Designing a minibinder for yeast ribonuclease 3

A lone tryptophan sits among the helices of the target, the RNase III domain of Saccharomyces cerevisiae ribonuclease 3. The binder is a helical protein of 88 residues. Every structure and binding effect described here is computed, and none is measured.

Target sequence: LSGSEMINAHNERLEFLGDSILNSVMTLIIYNKFPDYSEGQLSTLRMNLVSNEQIKQWSIMYNFHEKLKTNFDLKDENSNFQNGKLKLYADVFEAYIGGLMEDDP

Starting binder: MSRRRRRRRWRRRLLRGFVRQGVRFLETPGVTSDDFLEAFMAFAAAARADSVDEGIRRLREALEEIPEEYEAKRAAIRALIEVLEEER

The predicted pose of the binder on its target:
């Protein structure tokens, strides 16, 4: 795999994770906002609120946030991108998913 | 109560606080998906903190980076700070 292909595969995995996180949080939001909606109505609303464009915005917003900090520590942020920050988000998301599934009735 | 359970409790309350702010975003004209995403990233950064105090510090840092005209985002982050302050 080329370096570009490896970077794209890593970003695709992060987009997959971000989509799962966004769907889970959006489900909680709309479930609470629309208690009278059926499963079908909630699924349709969630699909409209969580689009492929918004999934791409996860990646763009993450890069914008890091670019704002990068004005001060560009190479350190690149190292953090490769080394830790994205893995930490994944670890936190796993904890949140576990907490959501184990949360109160 | 184990350290793991204590970490889950304040993080669970933080998540519930963020969900409440998400509902408010749906009720607020002019809030964009970019606004929601940035607020979510601040929430996620706080949730991965090792302590409540560190979570508050991260939320305050995020708040300082958001221009004052973005009232909905700033209000959401302040609400999360209040949730964590109660957990101190």
């Amino acid at each position: 795999l080329s370096g570009s292909e490896m970077i794209n595969a890593h970003n695709e995995r992060l987009e997959f994770l971000g989509d799962s996180i966004l769907n889970s949080v959006m489900t909680l939001i709309i479930y609470n906002k629309f208690p009278d909606y059926s499963e079908g109505q909630l699924s349709t609303l969630r699909m409209n609120l969580v689009s492929n464009e918004q999934i791409k915005q996860w990646s763009i917003m993450y890069n914008f946030h890091e670019k704002l900090k990068t004005n001060f520590d560009l190479k350190d942020e690149n190292s953090n991108f490769q080394n830790g920050k994205l893995k930490l988000y994944a670890d936190v998301f796993e904890a949140y998913i576990g907490g959501l599934m184990e949360d109160d009735p | 109560m184990s350290r793991r359970r204590r970490r889950r409790r304040w993080r669970r309350r933080l998540l519930r606080g963020f969900v409440r702010q998400g509902v408010r975003f749906l009720e607020t004209p002019g809030v964009t998906s970019d606004d929601f995403l940035e607020a979510f990233m601040a929430f996620a950064a706080a949730a991965r903190a090792d302590s409540v105090d560190e979570g508050i510090r991260r939320l305050r840092e995020a708040l300082e980076e958001i221009p004052e005209e973005y009232e909905a985002k700033r209000a959401a982050i302040r609400a999360l700070i209040e949730v964590l302050e109660e957990e101190r």

If we make Leu37Ala, Glu38His and Ala44Leu in the binder's second helix, do we lose predicted affinity? No, we gain it, and this becomes the best design so far. The starting binder has no reliable placement on the target. Now Ala37 rests against target Trp58 and Tyr62, His38 hydrogen-bonds to that tyrosine, and Leu44 grazes target Ile21 and Tyr89. A smaller residue at 37 may let the helix approach the rings, though the three changes share the credit.

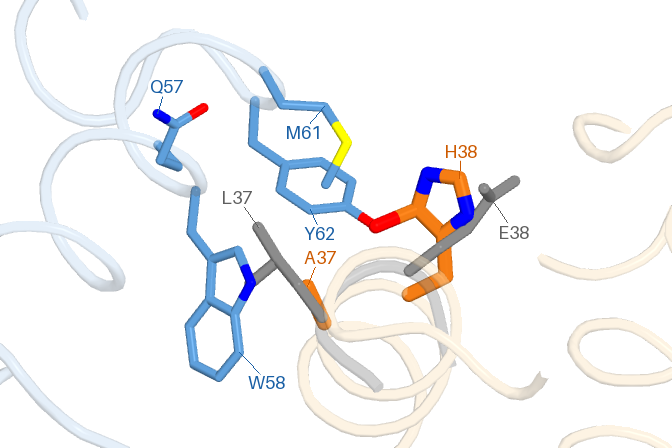
Leu37Ala and Glu38His are shown near target Trp58, Met61 and Tyr62, with old side chains gray, new ones orange and target residues blue. Dashes in these pictures mark polar contacts in a single prediction; the text follows the consensus of the predictions, so the two can differ.

Would a variant with Ser33Asn, His38Met and Met41Leu be a stronger or a weaker candidate? Probably weaker, the prediction suggests, so it is set aside. Beforehand, Ser33 hydrogen-bonds to target Gln54 and Trp58, His38 bonds to target Tyr62, and Met41 touches target Phe64. Afterward the binder cannot be placed reliably, perhaps because those bonds help position the second helix.

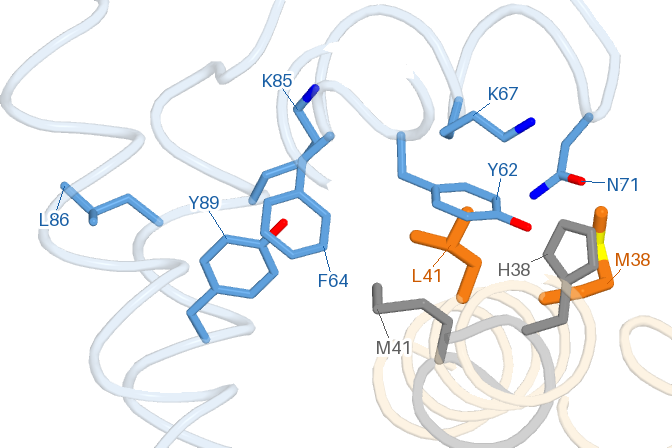
Met41Leu and His38Met are shown with target Tyr62, Phe64 and Lys67.

If we introduce Glu27Asp, Asp34Asn, Ala45Glu and Ala47Arg, should we expect the binder to improve? Yes, a large improvement is expected, and all four are carried forward. Asp27 in the first helix keeps the salt bridge to target Lys33, and Asn34 stays against target Met61, now without a charge. Where the alanines had no lasting contact, Glu45 hydrogen-bonds to target Tyr96 and Arg47 lies against target Met101. The binder also shifts, bringing Met41 onto target Tyr62. The longer side chains plausibly extend the second helix's grip.

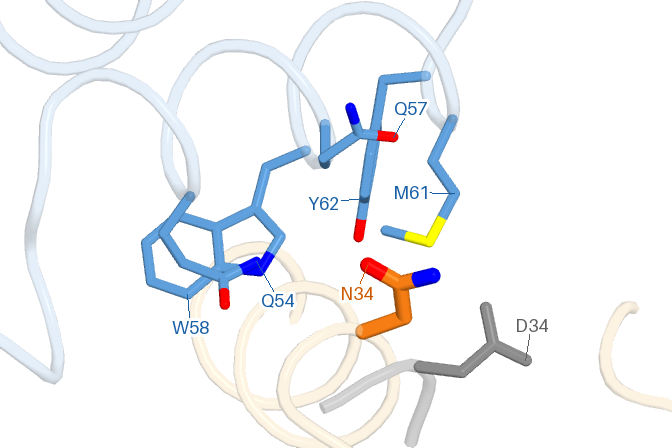
Asp34Asn is shown with target Trp58, Met61 and Tyr62.

Do Leu26Gly, Ala37Met and Arg47Phe strengthen or weaken the modelled complex? They weaken it greatly and are dropped. The original residues meet target Lys33, Trp58 and Met101, respectively, whereas the variant finds no convincing fit. Glycine may loosen the first helix, methionine may crowd the tryptophan, and phenylalanine lacks arginine's polar tip.

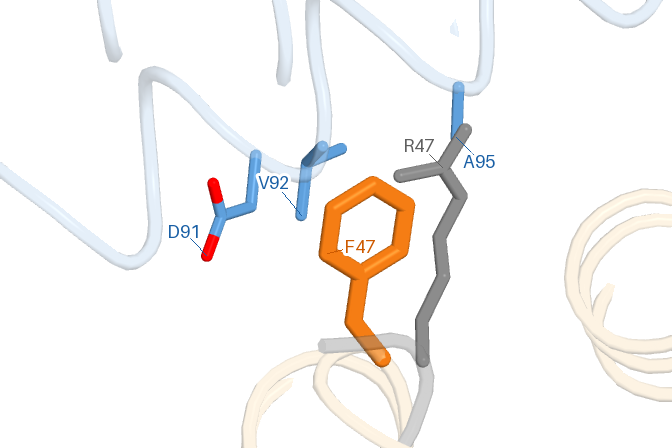
Arg47Phe is shown near target Asp91, Val92 and Ala95, with the old binder laid onto the new pose.

Might Val19Leu, Leu26Tyr and Arg48Met make this a weaker binder? Yes, it is predicted to be far weaker, and the changes are discarded. Val19 had nestled against target Leu28 and Ile29, Leu26 had touched target Lys33, and Arg48 had bonded to the backbone of target Leu100. No dependable arrangement remains. Extra bulk may obstruct the first helix, and methionine cannot replace arginine's hydrogen bond.

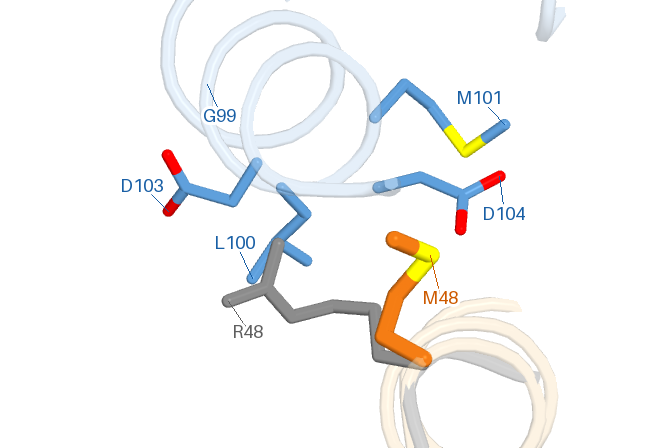
Arg48Met is shown with target Leu100, Met101 and Asp103.

If we make Arg5Glu, Glu65Arg and Tyr70Ser, do we lose affinity? No, predicted affinity is about the same, and the best design so far stands. These positions, in the first helix, third helix and a loop, have no lasting target contact before or after, which may explain their tolerance. Contacts gained elsewhere, including binder Arg11 with the backbone of target Asp104, bring no clear benefit.

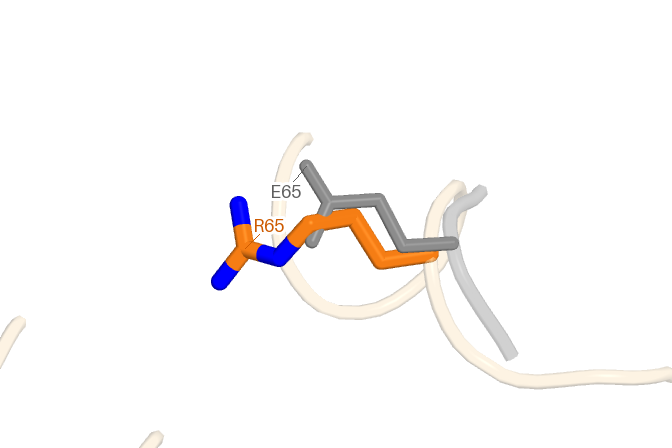
Glu65Arg is shown with no target residue close enough to draw.

Would Arg11Gln, Leu44Met, Glu45Trp and Arg48Asp give a stronger or a weaker candidate? Much weaker, by prediction, so none is kept. Gln11 reduces a salt bridge with target Asp104 to a hydrogen bond, while Met44 retains target Ile97 and Leu100 and adds Met101. Trp45 gives up the bond to target Tyr96 and leans on Lys67. Asp48 loses the backbone bond to target Leu100 and sits near target Asp103, where like charges probably repel.

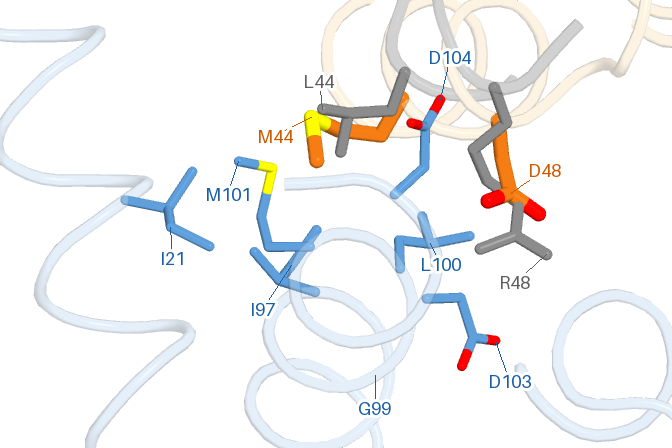
Leu44Met and Arg48Asp are shown with target Ile97, Leu100 and Asp103.

Should we expect Phe36Tyr, Leu44Met, Glu45Trp and Arg48Trp to improve the binder? No, expect a steep decline, and the variant is left behind. Phe36 had lain against target Met26, Ile29 and Trp58, a greasy patch that may suit an added hydroxyl poorly. The other changes replace residues that meet target Tyr96, Ile97 and Leu100. With the binder's placement now uncertain, the cause stays open.

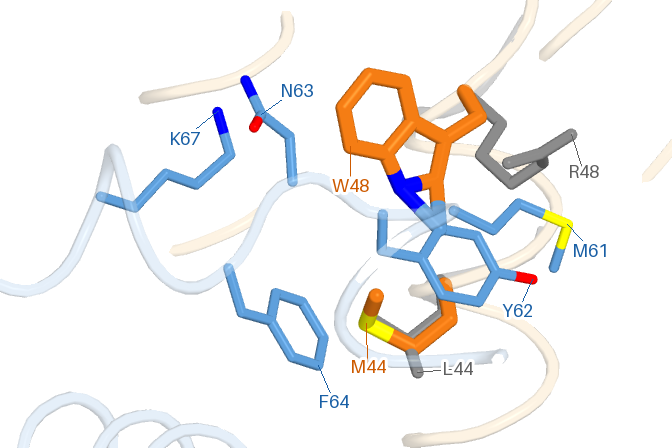
Arg48Trp and Leu44Met are shown near target Met61, Tyr62 and Phe64, with the old binder laid onto the new pose.

Do Asn34Glu, Glu45Ala and Arg47Leu strengthen or weaken the complex? They are predicted to weaken it sharply and are not adopted. Glu34 still touches target Met61, but Ala45 loses the bond to target Tyr96, and Leu47 only brushes target Leu100, Met101 and Asp104. Returning an acid to 34 and shortening the other two side chains may undo the earlier gain.

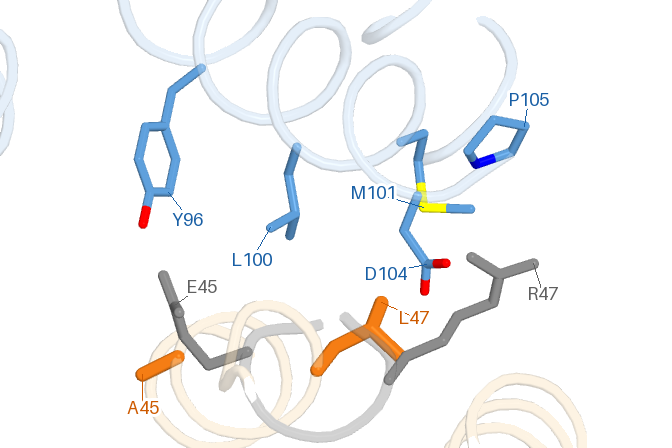
Arg47Leu and Glu45Ala are shown with target Tyr96, Met101 and Asp104.

Could you tell me whether Val83Ala makes this a weaker binder? Yes, it is computed to be weaker, so valine stays. Neither residue at this fourth-helix position holds on to the target, and binder His38 and Phe40 actually gain contacts. The interface does not explain the decline, though valine may support the binder's own fold.

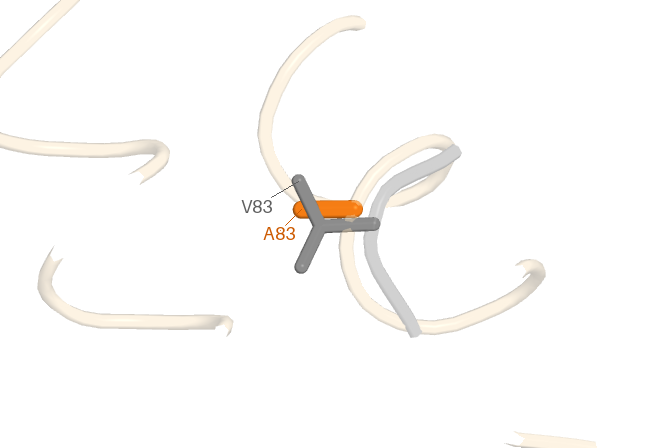
Val83Ala is shown with the old binder laid onto the new pose and no target residue nearby.

If we make Arg20Ala, Ala37Ile, His38Glu and Phe43Trp, do we lose affinity? No, modelled affinity holds about level, and the changes are not taken up. Position 20 stays out of contact, and 38 remains at the fringe of target Met61. Ile37 reaches beyond target Trp58 to Tyr62 and Phe93, while Trp43 newly meets target Val25. The added packing brings no net gain, although opposing effects could be cancelling.

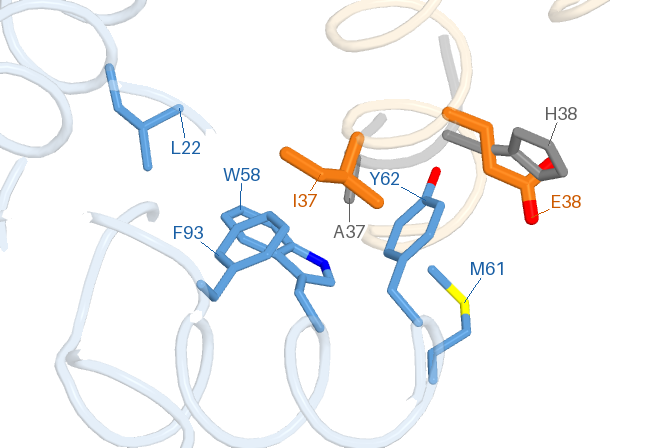
Ala37Ile and His38Glu are shown with target Trp58, Tyr62 and Phe93.

Would the Leu26Met variant be a stronger or a weaker candidate? Slightly stronger, the prediction says, and it becomes the best design so far. Leucine touches target Lys33, while methionine also reaches target Ile30 and Phe34. Its longer, flexible, unbranched chain seems to follow this nonpolar surface more closely.

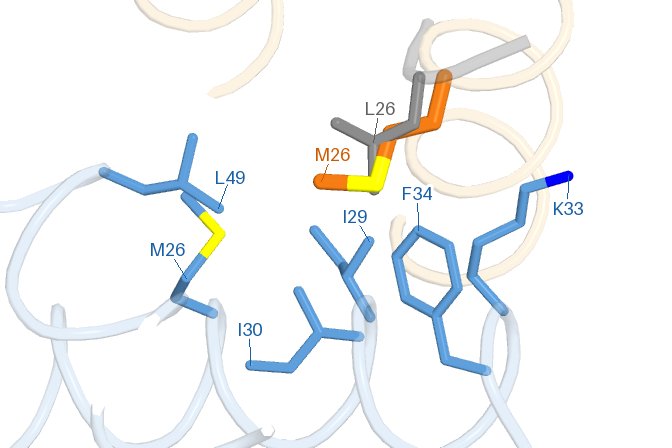
Leu26Met is shown with target Ile30, Lys33 and Phe34.

If we introduce Glu69Gly, should we expect improvement? No, expect no meaningful change, and glutamate is retained. This loop position has no steady target partner in either form. Elsewhere, binder Arg4 and Arg8 replace Arg7 and Arg11 in pairing with target Asp104, suggesting that several arginines can serve.

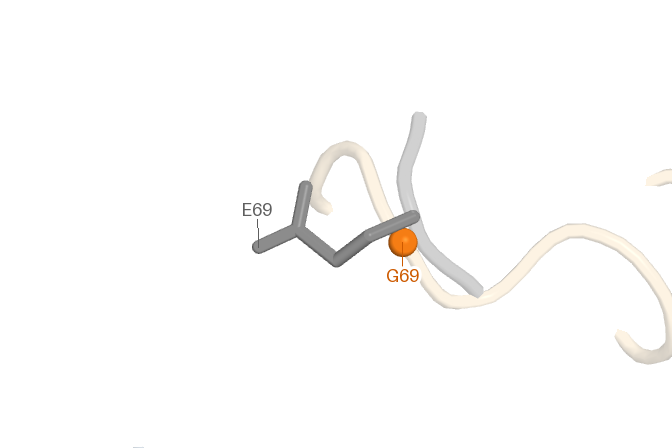
Glu69Gly is shown with the old binder laid onto the new pose and no target residue in range.

Does Arg11Gln strengthen or weaken the modelled complex? It does neither, so arginine stays. Arg11 in the first helix grips target Asp104 through a salt bridge and a bond to its backbone, whereas glutamine only skims it. The bridge from binder Arg7 also disappears, so these charge pairs appear to contribute little.

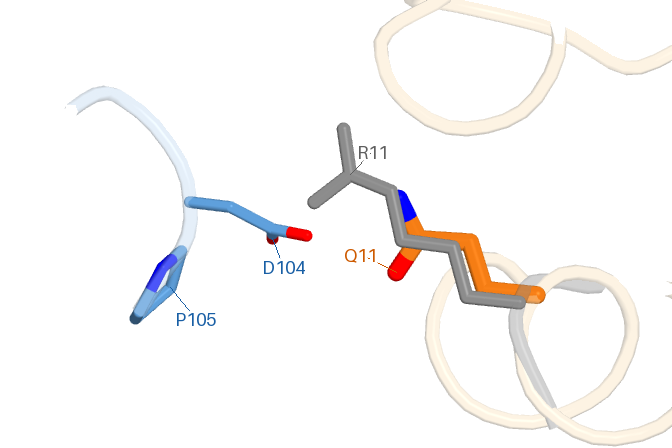
Arg11Gln is shown with target Asp104 and Pro105.

Might Asp27Glu, Met41Ile and Arg47Leu make this a weaker binder? Yes, far weaker in the prediction, and they are dropped. Glu27 preserves the bridge to target Lys33. Met41 had spanned target Tyr62, Phe93 and Tyr96, but branched isoleucine reaches only Phe93. Leu47 still touches target Met101 but loses arginine's bonds to the backbone of target Asp104 and Pro105. Either loss could account for the decline.

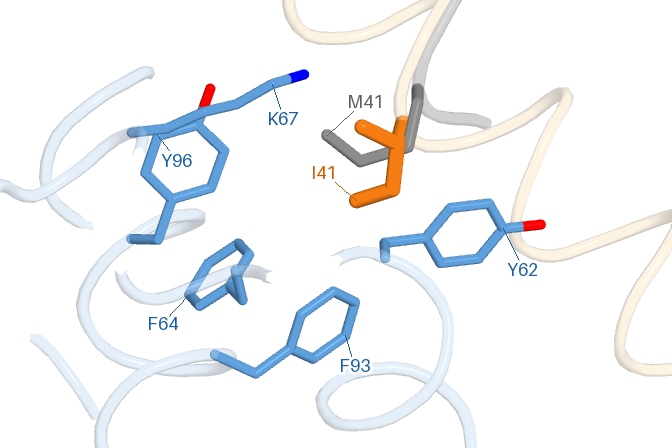
Met41Ile is shown with target Tyr62, Phe93 and Tyr96.

If we make Val23Thr, Met26Ile, Asn34Val and His38Leu, do we lose predicted affinity? Probably, so the best design so far is unchanged. Thr23 gives up target Ile29 and gains a backbone hydrogen bond with Lys33, while Ile26 trades target Ile30 and Lys33 for Leu49. Val34 and Leu38 add packing around target Tyr62. That may not repay the loss of binder Ser33's bond to target Gln54 and binder Met41's contact with the tyrosine.

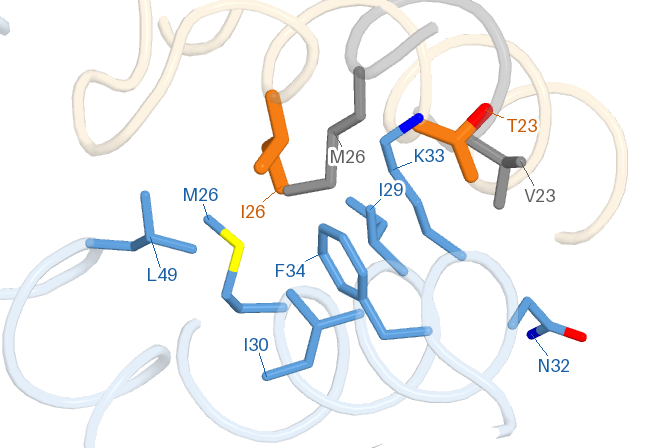
Met26Ile and Val23Thr are shown with target Ile29, Lys33, Phe34 and Leu49.

Would Ala37Val give a stronger or a weaker candidate? Weaker, as modelled, so alanine remains. Valine keeps target Trp58 and adds Tyr62 and Phe93, but binder Ser33 loses its bonds to target Gln54 and Trp58, and binder Met26 leaves target Ile30. Valine may nudge the helix out of position. Size alone is an incomplete explanation, since isoleucine is tolerated here alongside other changes.

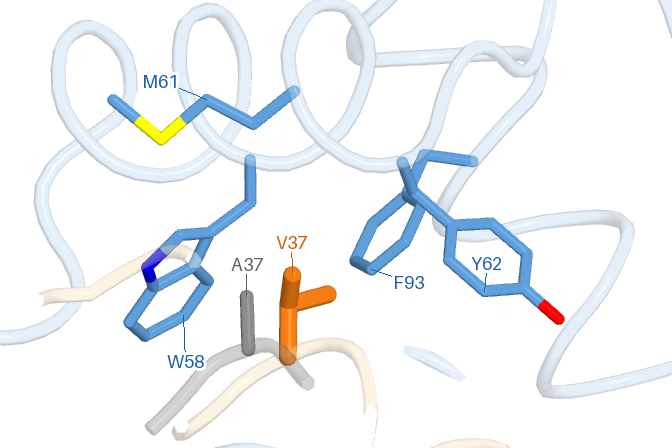
Ala37Val is shown with target Trp58, Tyr62 and Phe93.

The best design overall carries Leu26Met, Glu27Asp, Asp34Asn, Leu37Ala, Glu38His, Ala44Leu, Ala45Glu and Ala47Arg. It is predicted to bind far better than the start, with moderate confidence in its interface.

Final binder: MSRRRRRRRWRRRLLRGFVRQGVRFMDTPGVTSNDFAHAFMAFLEARRADSVDEGIRRLREALEEIPEEYEAKRAAIRALIEVLEEER

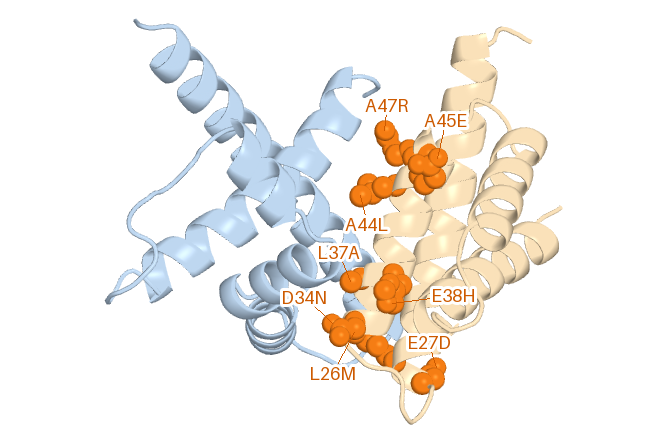
The final complex is shown with the target pale blue, the binder pale orange and side chains that differ from the start as orange spheres.

What does this target want from a binder? The predictions favor two helices presenting a nonpolar face with polar edges. On the binder's first helix, Leu15, Phe18, Val19 and Val23 cover target Val25, Leu28 and Ile29, methionine is slightly preferred to leucine at 26, and an acid at 27 pairs with target Lys33. On the second, Phe36 and a small Ala37 meet target Trp58, Phe40 and Leu44 share target Ile97, and flexible Met41 spans the target's aromatic rings.

At the edges, the predictions favor hydrogen bonds from binder Ser33 and Arg47, though neither is tested alone. Variants replacing binder Glu45 or Arg48 also fare badly, but always with other changes, and neither residue is among the final contacts. The predictions argue against valine at 37, alanine at 83 and, less directly, nonpolar residues at 47 or an acid beside target Asp103. Extra packing seems a poor trade when it disturbs existing hydrogen bonds.